A minibinder against a Uma2 family endonuclease

The target is an endonuclease of the Uma2 family from Terriglobus, a protein with the restriction endonuclease fold. Its site for the binder joins a helical surface to neighbouring strands and loops.

Target sequence: MATTVHIPVSEYLRSSYEPDCDYVDGDLEERYLGEEWHSAVQGAISAIFYMHRKEWLLRALPEQRVQVSSTRFRVPDVCVVPSEKPFTGILTDPPVLCVEVLSPEDRFQRVVTRAQEYLHMGVPNIWIIDPKSRECWVLDASGGALPMVDEAFTIPGTPVGLTIADIFEEIDSAPKA

Starting minibinder, 71 residues: DEELERLFTPAERELLREVERLDVANGESPEEARASIRGFVEAFRAAPPRHRAALLGFLGAWRDTLRRRAQ

A model of the two together, with the target as the first chain:
Amino acid sequence: MATTVHIPVSEYLRSSYEPDCDYVDGDLEERYLGEEWHSAVQGAISAIFYMHRKEWLLRALPEQRVQVSSTRFRVPDVCVVPSEKPFTGILTDPPVLCVEVLSPEDRFQRVVTRAQEYLHMGVPNIWIIDPKSRECWVLDASGGALPMVDEAFTIPGTPVGLTIADIFEEIDSAPKA
Amino acid sequence: DEELERLFTPAERELLREVERLDVANGESPEEARASIRGFVEAFRAAPPRHRAALLGFLGAWRDTLRRRAQ
Repeated sequence: MATTVHIPVSEYLRSSYEPDCDYVDGDLEERYLGEEWHSAVQGAISAIFYMHRKEWLLRALPEQRVQVSSTRFRVPDVCVVPSEKPFTGILTDPPVLCVEVLSPEDRFQRVVTRAQEYLHMGVPNIWIIDPKSRECWVLDASGGALPMVDEAFTIPGTPVGLTIADIFEEIDSAPKA
Repeated sequence: DEELERLFTPAERELLREVERLDVANGESPEEARASIRGFVEAFRAAPPRHRAALLGFLGAWRDTLRRRAQ
């Protein structure tokens, strides 16, 4: 019987990992490396939030570590917090939004597990985007996961609106291979 | 089995089976497809009741995506 090495939270927090890792109950989980489609979508979302930061009063943080429970840390592709939040390092309060941009290696159970963790810690809005199929899903604590019917993501109660066209603009305008 | 019957309605259990089948049709191995369902069940079991509708909604949306990809 093999003995699994258990890494205490304190050791995880003082360590540096290449590539960056999630921390799940004593175990490190490598994060998938992004391809150009993943990176372009993540970058576009971050940039759109940045351009509107003074109007929307929200701060987008790509690759930000979030403590989702006492023993679990995740790194969403993008998370969004109020602009007024002071910088404190690792996020321990729920972001307003977590965005997961799928990589080819992403399995359904990994996406579901991360989504459940975000919901459990209190994240009210979760966007899941498959850059290859362009399929998008919106999850929230009140309504469940719905396929996106409109061509835009919104955050209820805010002026936020991102169209699919905006998110994919760089991909759509690039030279064909 | 008995846990699935306690956690899920008959329609929801059929949804789980359909997703598993569709994963295989889309090129996943049977073992990987089964592991994916086990992971969903674990996440669902761990979720407080107030979040379970969201997880089931996502499962249904994922099934619809897999249906489009399979055909």

The site has a hydrophobic centre, formed by target residues F108, V111, V112, I128 and W137, which the binder covers with F40 from helix 3 and F58, L59 and W62 from helix 4. Charges lie around it. Binder E28 and E32 pair with target R107, while binder R68 and R69 pair with target E135 and D130, respectively.

All structures and binding outcomes here are computed predictions, with no measurement behind them. Each candidate is made from the baseline, the best design so far, and compared with it.

The first candidate combines G39R in helix 3 with R69M in helix 4, and in the prediction it looks like a large step backward. Binder G39 only grazes target Q109 and T113, and R69 forms a salt bridge with target D130. The variant cannot be placed reliably on the target, so any explanation is an inference: arginine may crowd the space beside the helix, and methionine cannot keep the charge pair.

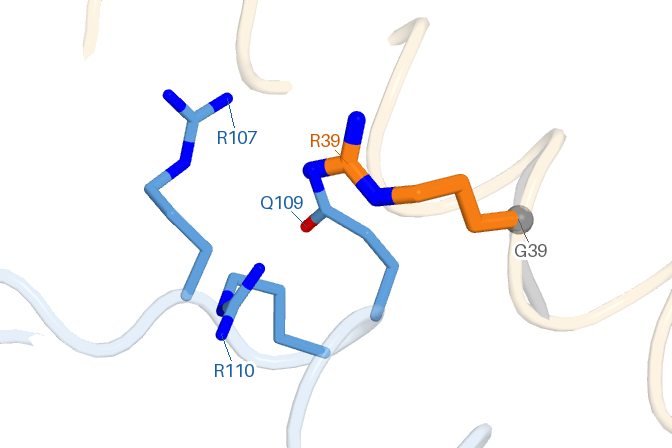
G39R is overlaid on the baseline pose near target R107, Q109 and R110, with the old side chain gray, the new one orange and target residues blue. Only one of the repeated predictions is pictured each time, with dashes for its possible hydrogen bonds; a bond that most other predictions lack is treated as absent in the text.

If F40L and L59F are built into the binder, the target is expected to find it a looser partner. In helix 3, L40 keeps the phenylalanine's contacts with target F108 and V112 and adds Q109. In helix 4, F59 lies against target V112, whereas leucine lay against F108. The pair merely trades the places of a ring and a branched chain, which suggests that shape matters here as well as hydrophobicity.

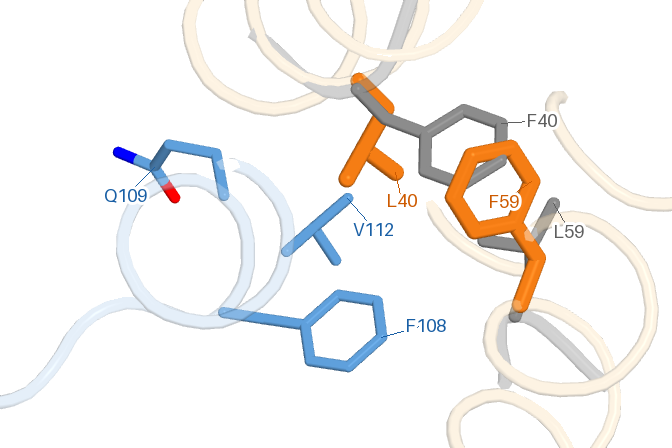
F40L and L59F are shown with target F108, Q109 and V112.

For G57M with R68Q, both in helix 4, the predicted direction of binding is downward. In the baseline, G57 brushes target A145 and R68 pairs with target E135. No dependable arrangement emerges for the variant. Glutamine gives up the positive charge, and methionine may need room that glycine does not, but their effects cannot be separated.

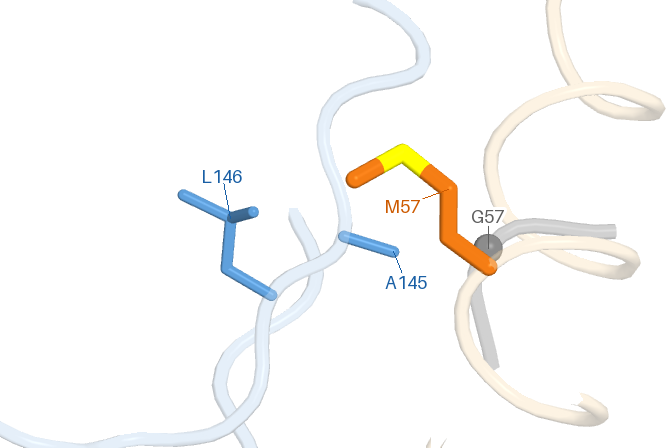
G57M is shown beside target A145 and L146.

Once F58V and W62Q are made in helix 4, the binder is predicted to grip far more loosely than the baseline. Binder F58 spans target F108, V111, V112, I128 and W137, and W62 rests against F108 and W137. The variant's position is uncertain, but a short valine and a polar glutamine probably leave much of this hydrophobic centre uncovered.

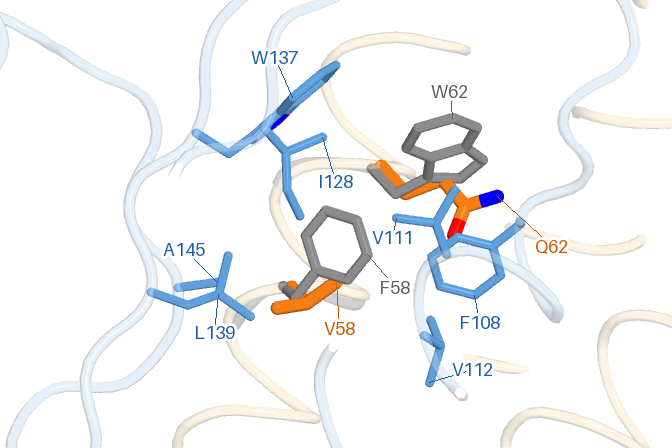
F58V and W62Q are overlaid on the baseline pose among target F108, V111, V112, I128 and W137.

With S36N in helix 3 and A54V in helix 4, the modelled binder appears to outbind the baseline by a wide margin. Binder S36 made a hydrogen bond to target Q109; the longer N36 bonds to the backbone of F108 and Q109 and also leans on F108. Binder A54 met only target G144, whereas V54 reaches L119, L139 and A141 as well. Elsewhere, binder A61 leaves target W137, and T65 loses its hydrogen bond to target E135. The amide may anchor helix 3 to the target's main chain, and the valine may fill a shallow hydrophobic hollow, though neither can be credited alone. Both substitutions enter the baseline.

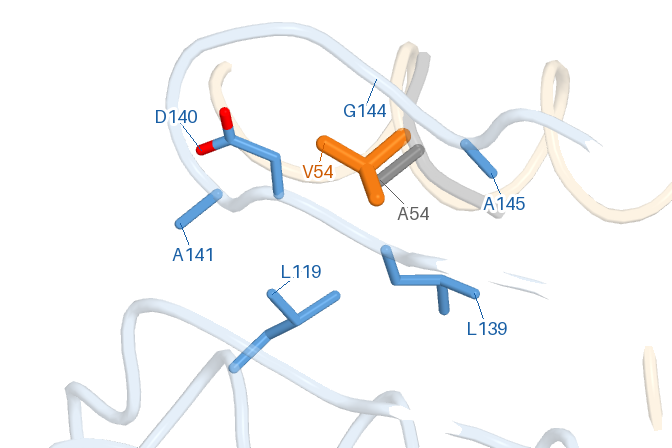
A54V is shown with target L119, L139, A141 and G144.

The candidate carrying W62I and R69S in helix 4 looks like a severe setback for predicted binding. In the baseline, W62 lies against target F108 and W137, and R69 now pairs with both D130 and E135. The new contacts cannot be read with confidence. Isoleucine is hydrophobic but lacks the broad face of tryptophan, and serine has neither the reach nor the charge of arginine, so either could contribute.

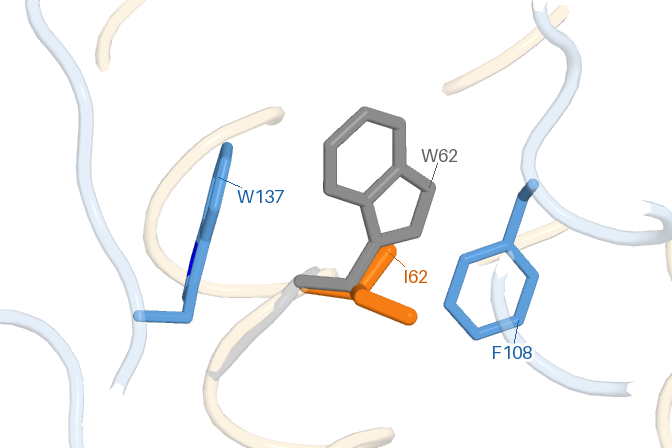
W62I is overlaid on the baseline pose beside target F108 and W137.

If N36R and H51A are introduced, the target should find the binder a much looser partner, by prediction. Binder N36 in helix 3 holds the target backbone at F108 and Q109, and H51 in helix 4 touches target L119. The variant has no well-defined placement. Arginine is probably too long to reproduce the amide's hydrogen bonds, and alanine may be too short to reach the leucine.

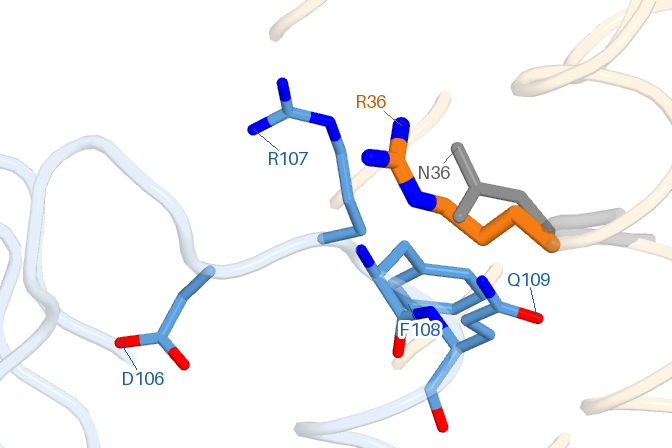
N36R is overlaid on the baseline pose near target D106, R107, F108 and Q109.

For V54F with A61L, both in helix 4, computed binding moves sharply downward. Binder V54 sits among target L119, L139, A141 and G144, and A61 now rests on target P147. The resulting complex is too uncertain to interpret. Both substitutions enlarge side chains that already touch the target, so the added bulk may hold the helix away from the surface.

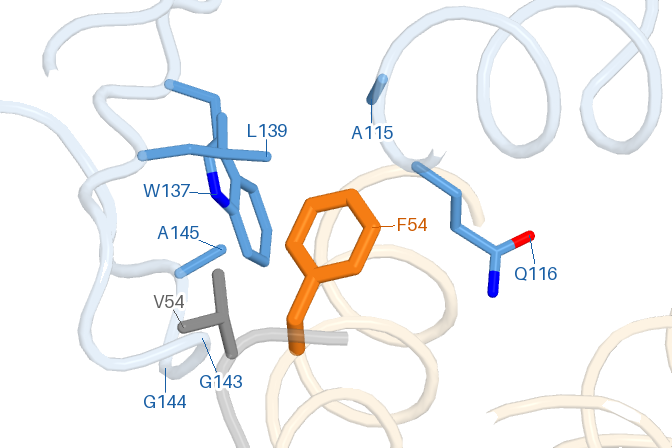
V54F is shown with target A115, Q116, W137, L139 and G144.

Once E28Q and L59K are made, the expected grip is far weaker than the baseline's. Binder E28, in a loop, forms a salt bridge with target R107, and L59 in helix 4 contacts target F108. No trustworthy binding mode is found. Glutamine removes the charge that complements R107, while lysine brings a charge to the hydrophobic centre, where shedding its water is likely to be costly.

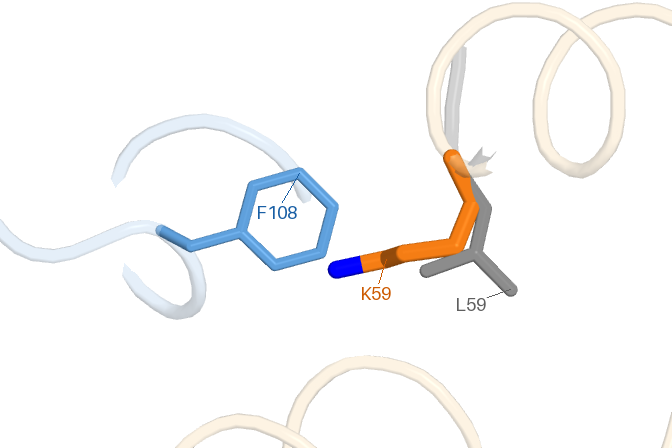
L59K is overlaid on the baseline pose beside target F108.

With L55Y and W62V in helix 4, the binder is predicted to fall well short of the baseline. Binder L55 lies against target Q116, and W62 against F108 and W137. Where the variant sits is unresolved. Tyrosine may be too bulky for the leucine's place, and valine, like the earlier replacements for W62, offers no ring to the target's aromatic side chains.

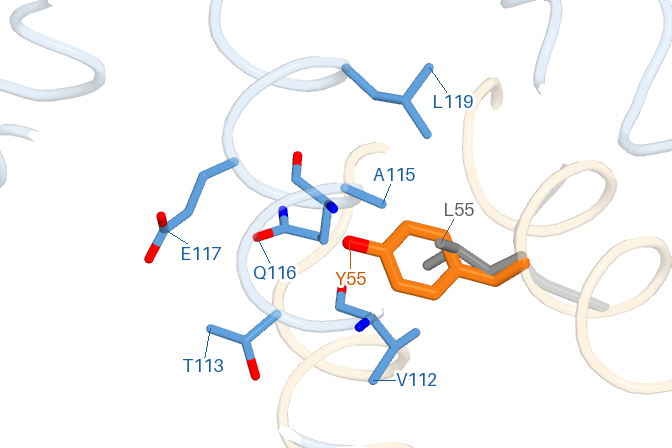
L55Y is overlaid on the baseline pose near target V112, A115, Q116 and L119.

The candidate with F40I and A43T, both in helix 3, looks like a step backward in predicted affinity. Binder I40 still meets target F108 but exchanges V112 for Q109. Binder T43 keeps the alanine's contacts with target V112 and Q116 and adds a hydrogen bond to T113. Binder A61 also gains target W137, and W62 gains R107 and V111. However, N36 loses both its backbone hydrogen bonding and its contact with target F108. The interface seems to shift, and the contacts gained apparently do not repay those lost.

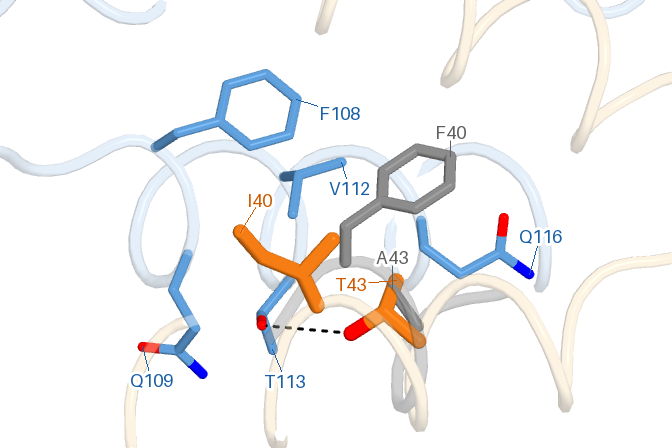
A43T and F40I are shown with target F108, Q109, V112, T113 and Q116.

If E28R and G57M are engineered into the binder, the target is predicted to find it a far looser partner. Binder E28 pairs with target R107 from its loop, and G57 in helix 4 barely reaches target A145. The variant cannot be positioned with any assurance. Reversing the charge would set arginine against arginine, and methionine may again crowd the approach of the helix.

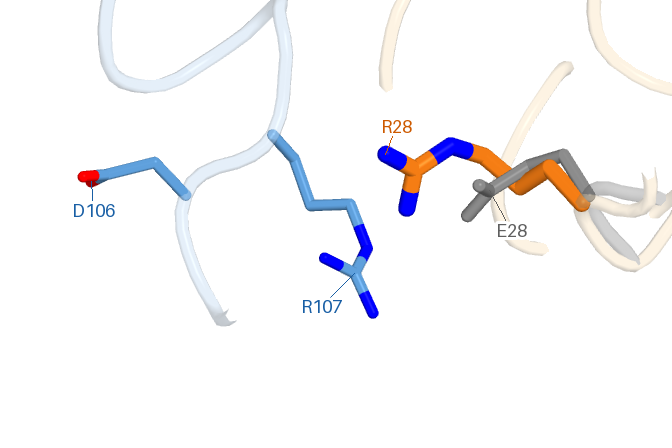
E28R is overlaid on the baseline pose near target D106 and R107.

For L55F with A61F, both in helix 4, the predicted trend in binding is steeply downward. In the baseline these positions meet target Q116 and P147, respectively. The variant's contacts remain unknown, but rigid rings may fit poorly where leucine and alanine already reach the surface.

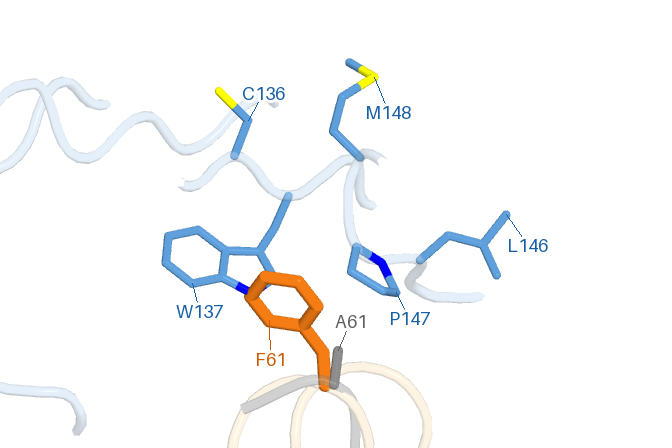
A61F is overlaid on the baseline pose near target C136, W137, L146, P147 and M148.

Once L55S and G57L are made in helix 4, the binder is expected to hold the target much more loosely. Binder L55 contacts target Q116, and G57 skims A145; the variant yields no reliable complex. Serine would withdraw the leucine's nonpolar surface, while leucine at 57 adds bulk where there was no side chain. Every candidate that enlarges G57 fares worse, though always alongside another substitution.

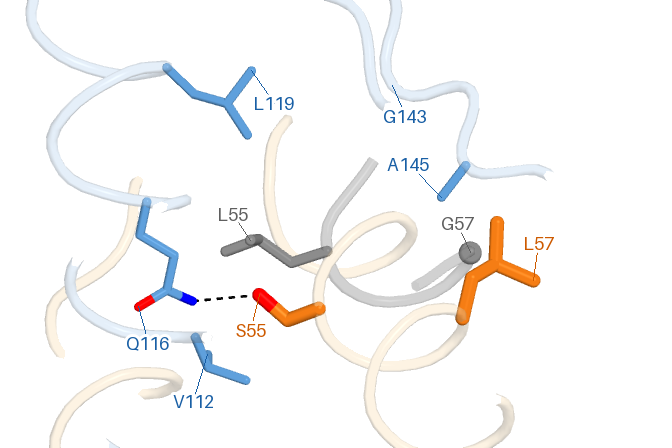
L55S and G57L are shown with target V112, Q116, L119, G143 and A145.

With A11E in helix 2 and H51N in helix 4, the binder is predicted to outbind the baseline by a large margin. Position 11 has no lasting contact with the target as either alanine or glutamate. Binder N51 touches target L119, as histidine did, and the loop residue P48 regains a contact with target H120 that was present at the start. The smaller asparagine may let this end of the helix settle, but the contacts do not explain so large a gain or show which substitution supplies it. Both are carried into the baseline.

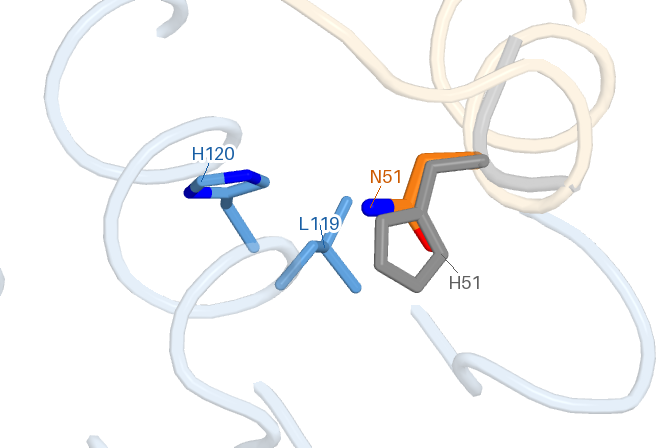
H51N is shown beside target L119 and H120.

The candidate with R38E in helix 3 and A53R in helix 4 looks about level with the baseline in predicted binding. Neither position keeps in touch with the target before or after. Both probably face solvent, where a change of charge is easily accommodated, and the baseline stays as it is.

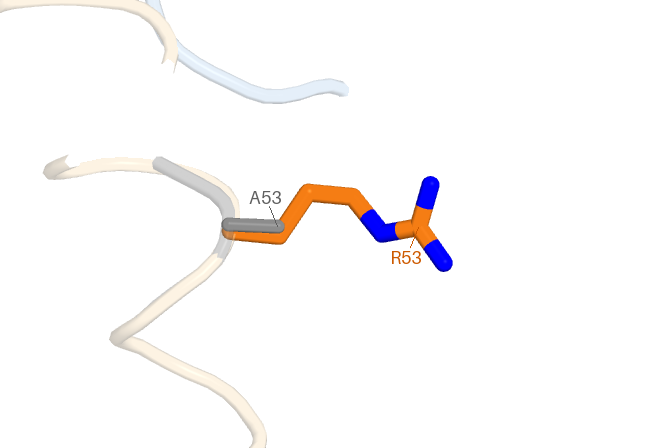
A53R is shown with no target residue near enough to draw.

If T9A and R38E are introduced, the target is expected to find the binder an essentially unchanged partner. Position 9, in a loop, and position 38, in helix 3, make no persistent target contact in either form, which probably accounts for the indifference. Neither substitution is kept.

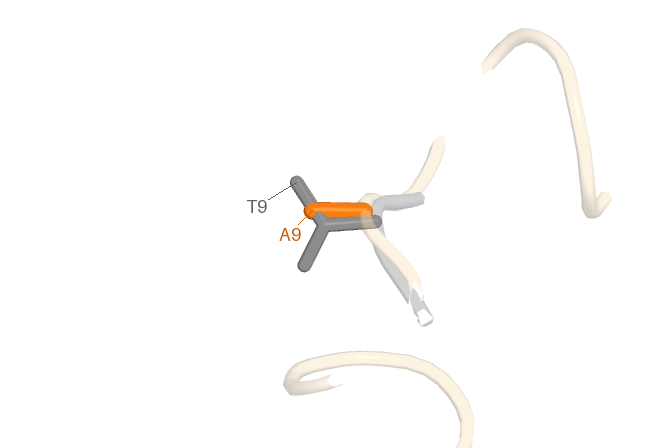
T9A is shown with no target residue within drawing range.

The best design overall carries A11E, S36N, H51N and A54V. It is predicted to bind far better than the starting design, and its interface is modelled with confidence.

Final sequence: DEELERLFTPEERELLREVERLDVANGESPEEARANIRGFVEAFRAAPPRNRAVLLGFLGAWRDTLRRRAQ

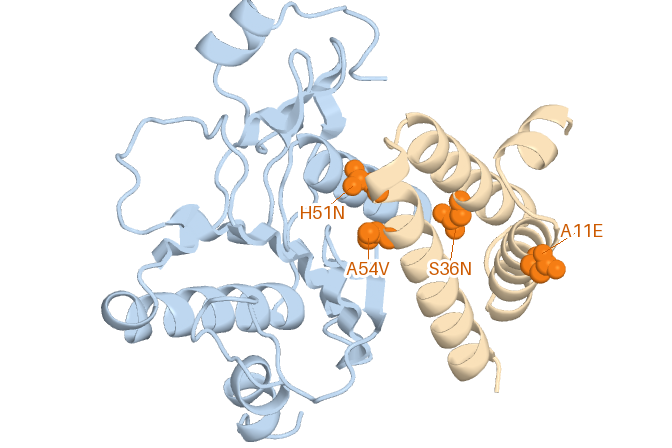
The whole final complex is shown with the target pale blue, the binder pale orange and the side chains that differ from the start as orange spheres.

The predictions favor a binder that covers the target's hydrophobic centre, around F108, V112 and W137, with aromatic side chains at 40, 58 and 62 and leucine at 59. Beside this centre they favor modest sizes: alanine at 43 against target V112 and Q116, valine at 54 against L119 and L139, leucine at 55 against Q116 and L119, and asparagine at 51 against L119. At the rim they favor matched polar groups, with binder N36 bonding to the target backbone at F108 and Q109, an acid at 28 facing target R107, and arginines at 68 and 69 facing the acidic patch of target D130 and E135.

Because the substitutions come in pairs, each preference for a single position is an inference. Taken together, the predictions weigh against shrinking the binder's central aromatic residues, placing a charge at 59, removing or reversing its salt bridges, and putting large side chains at 36, 39, 54, 55, 57 or 61.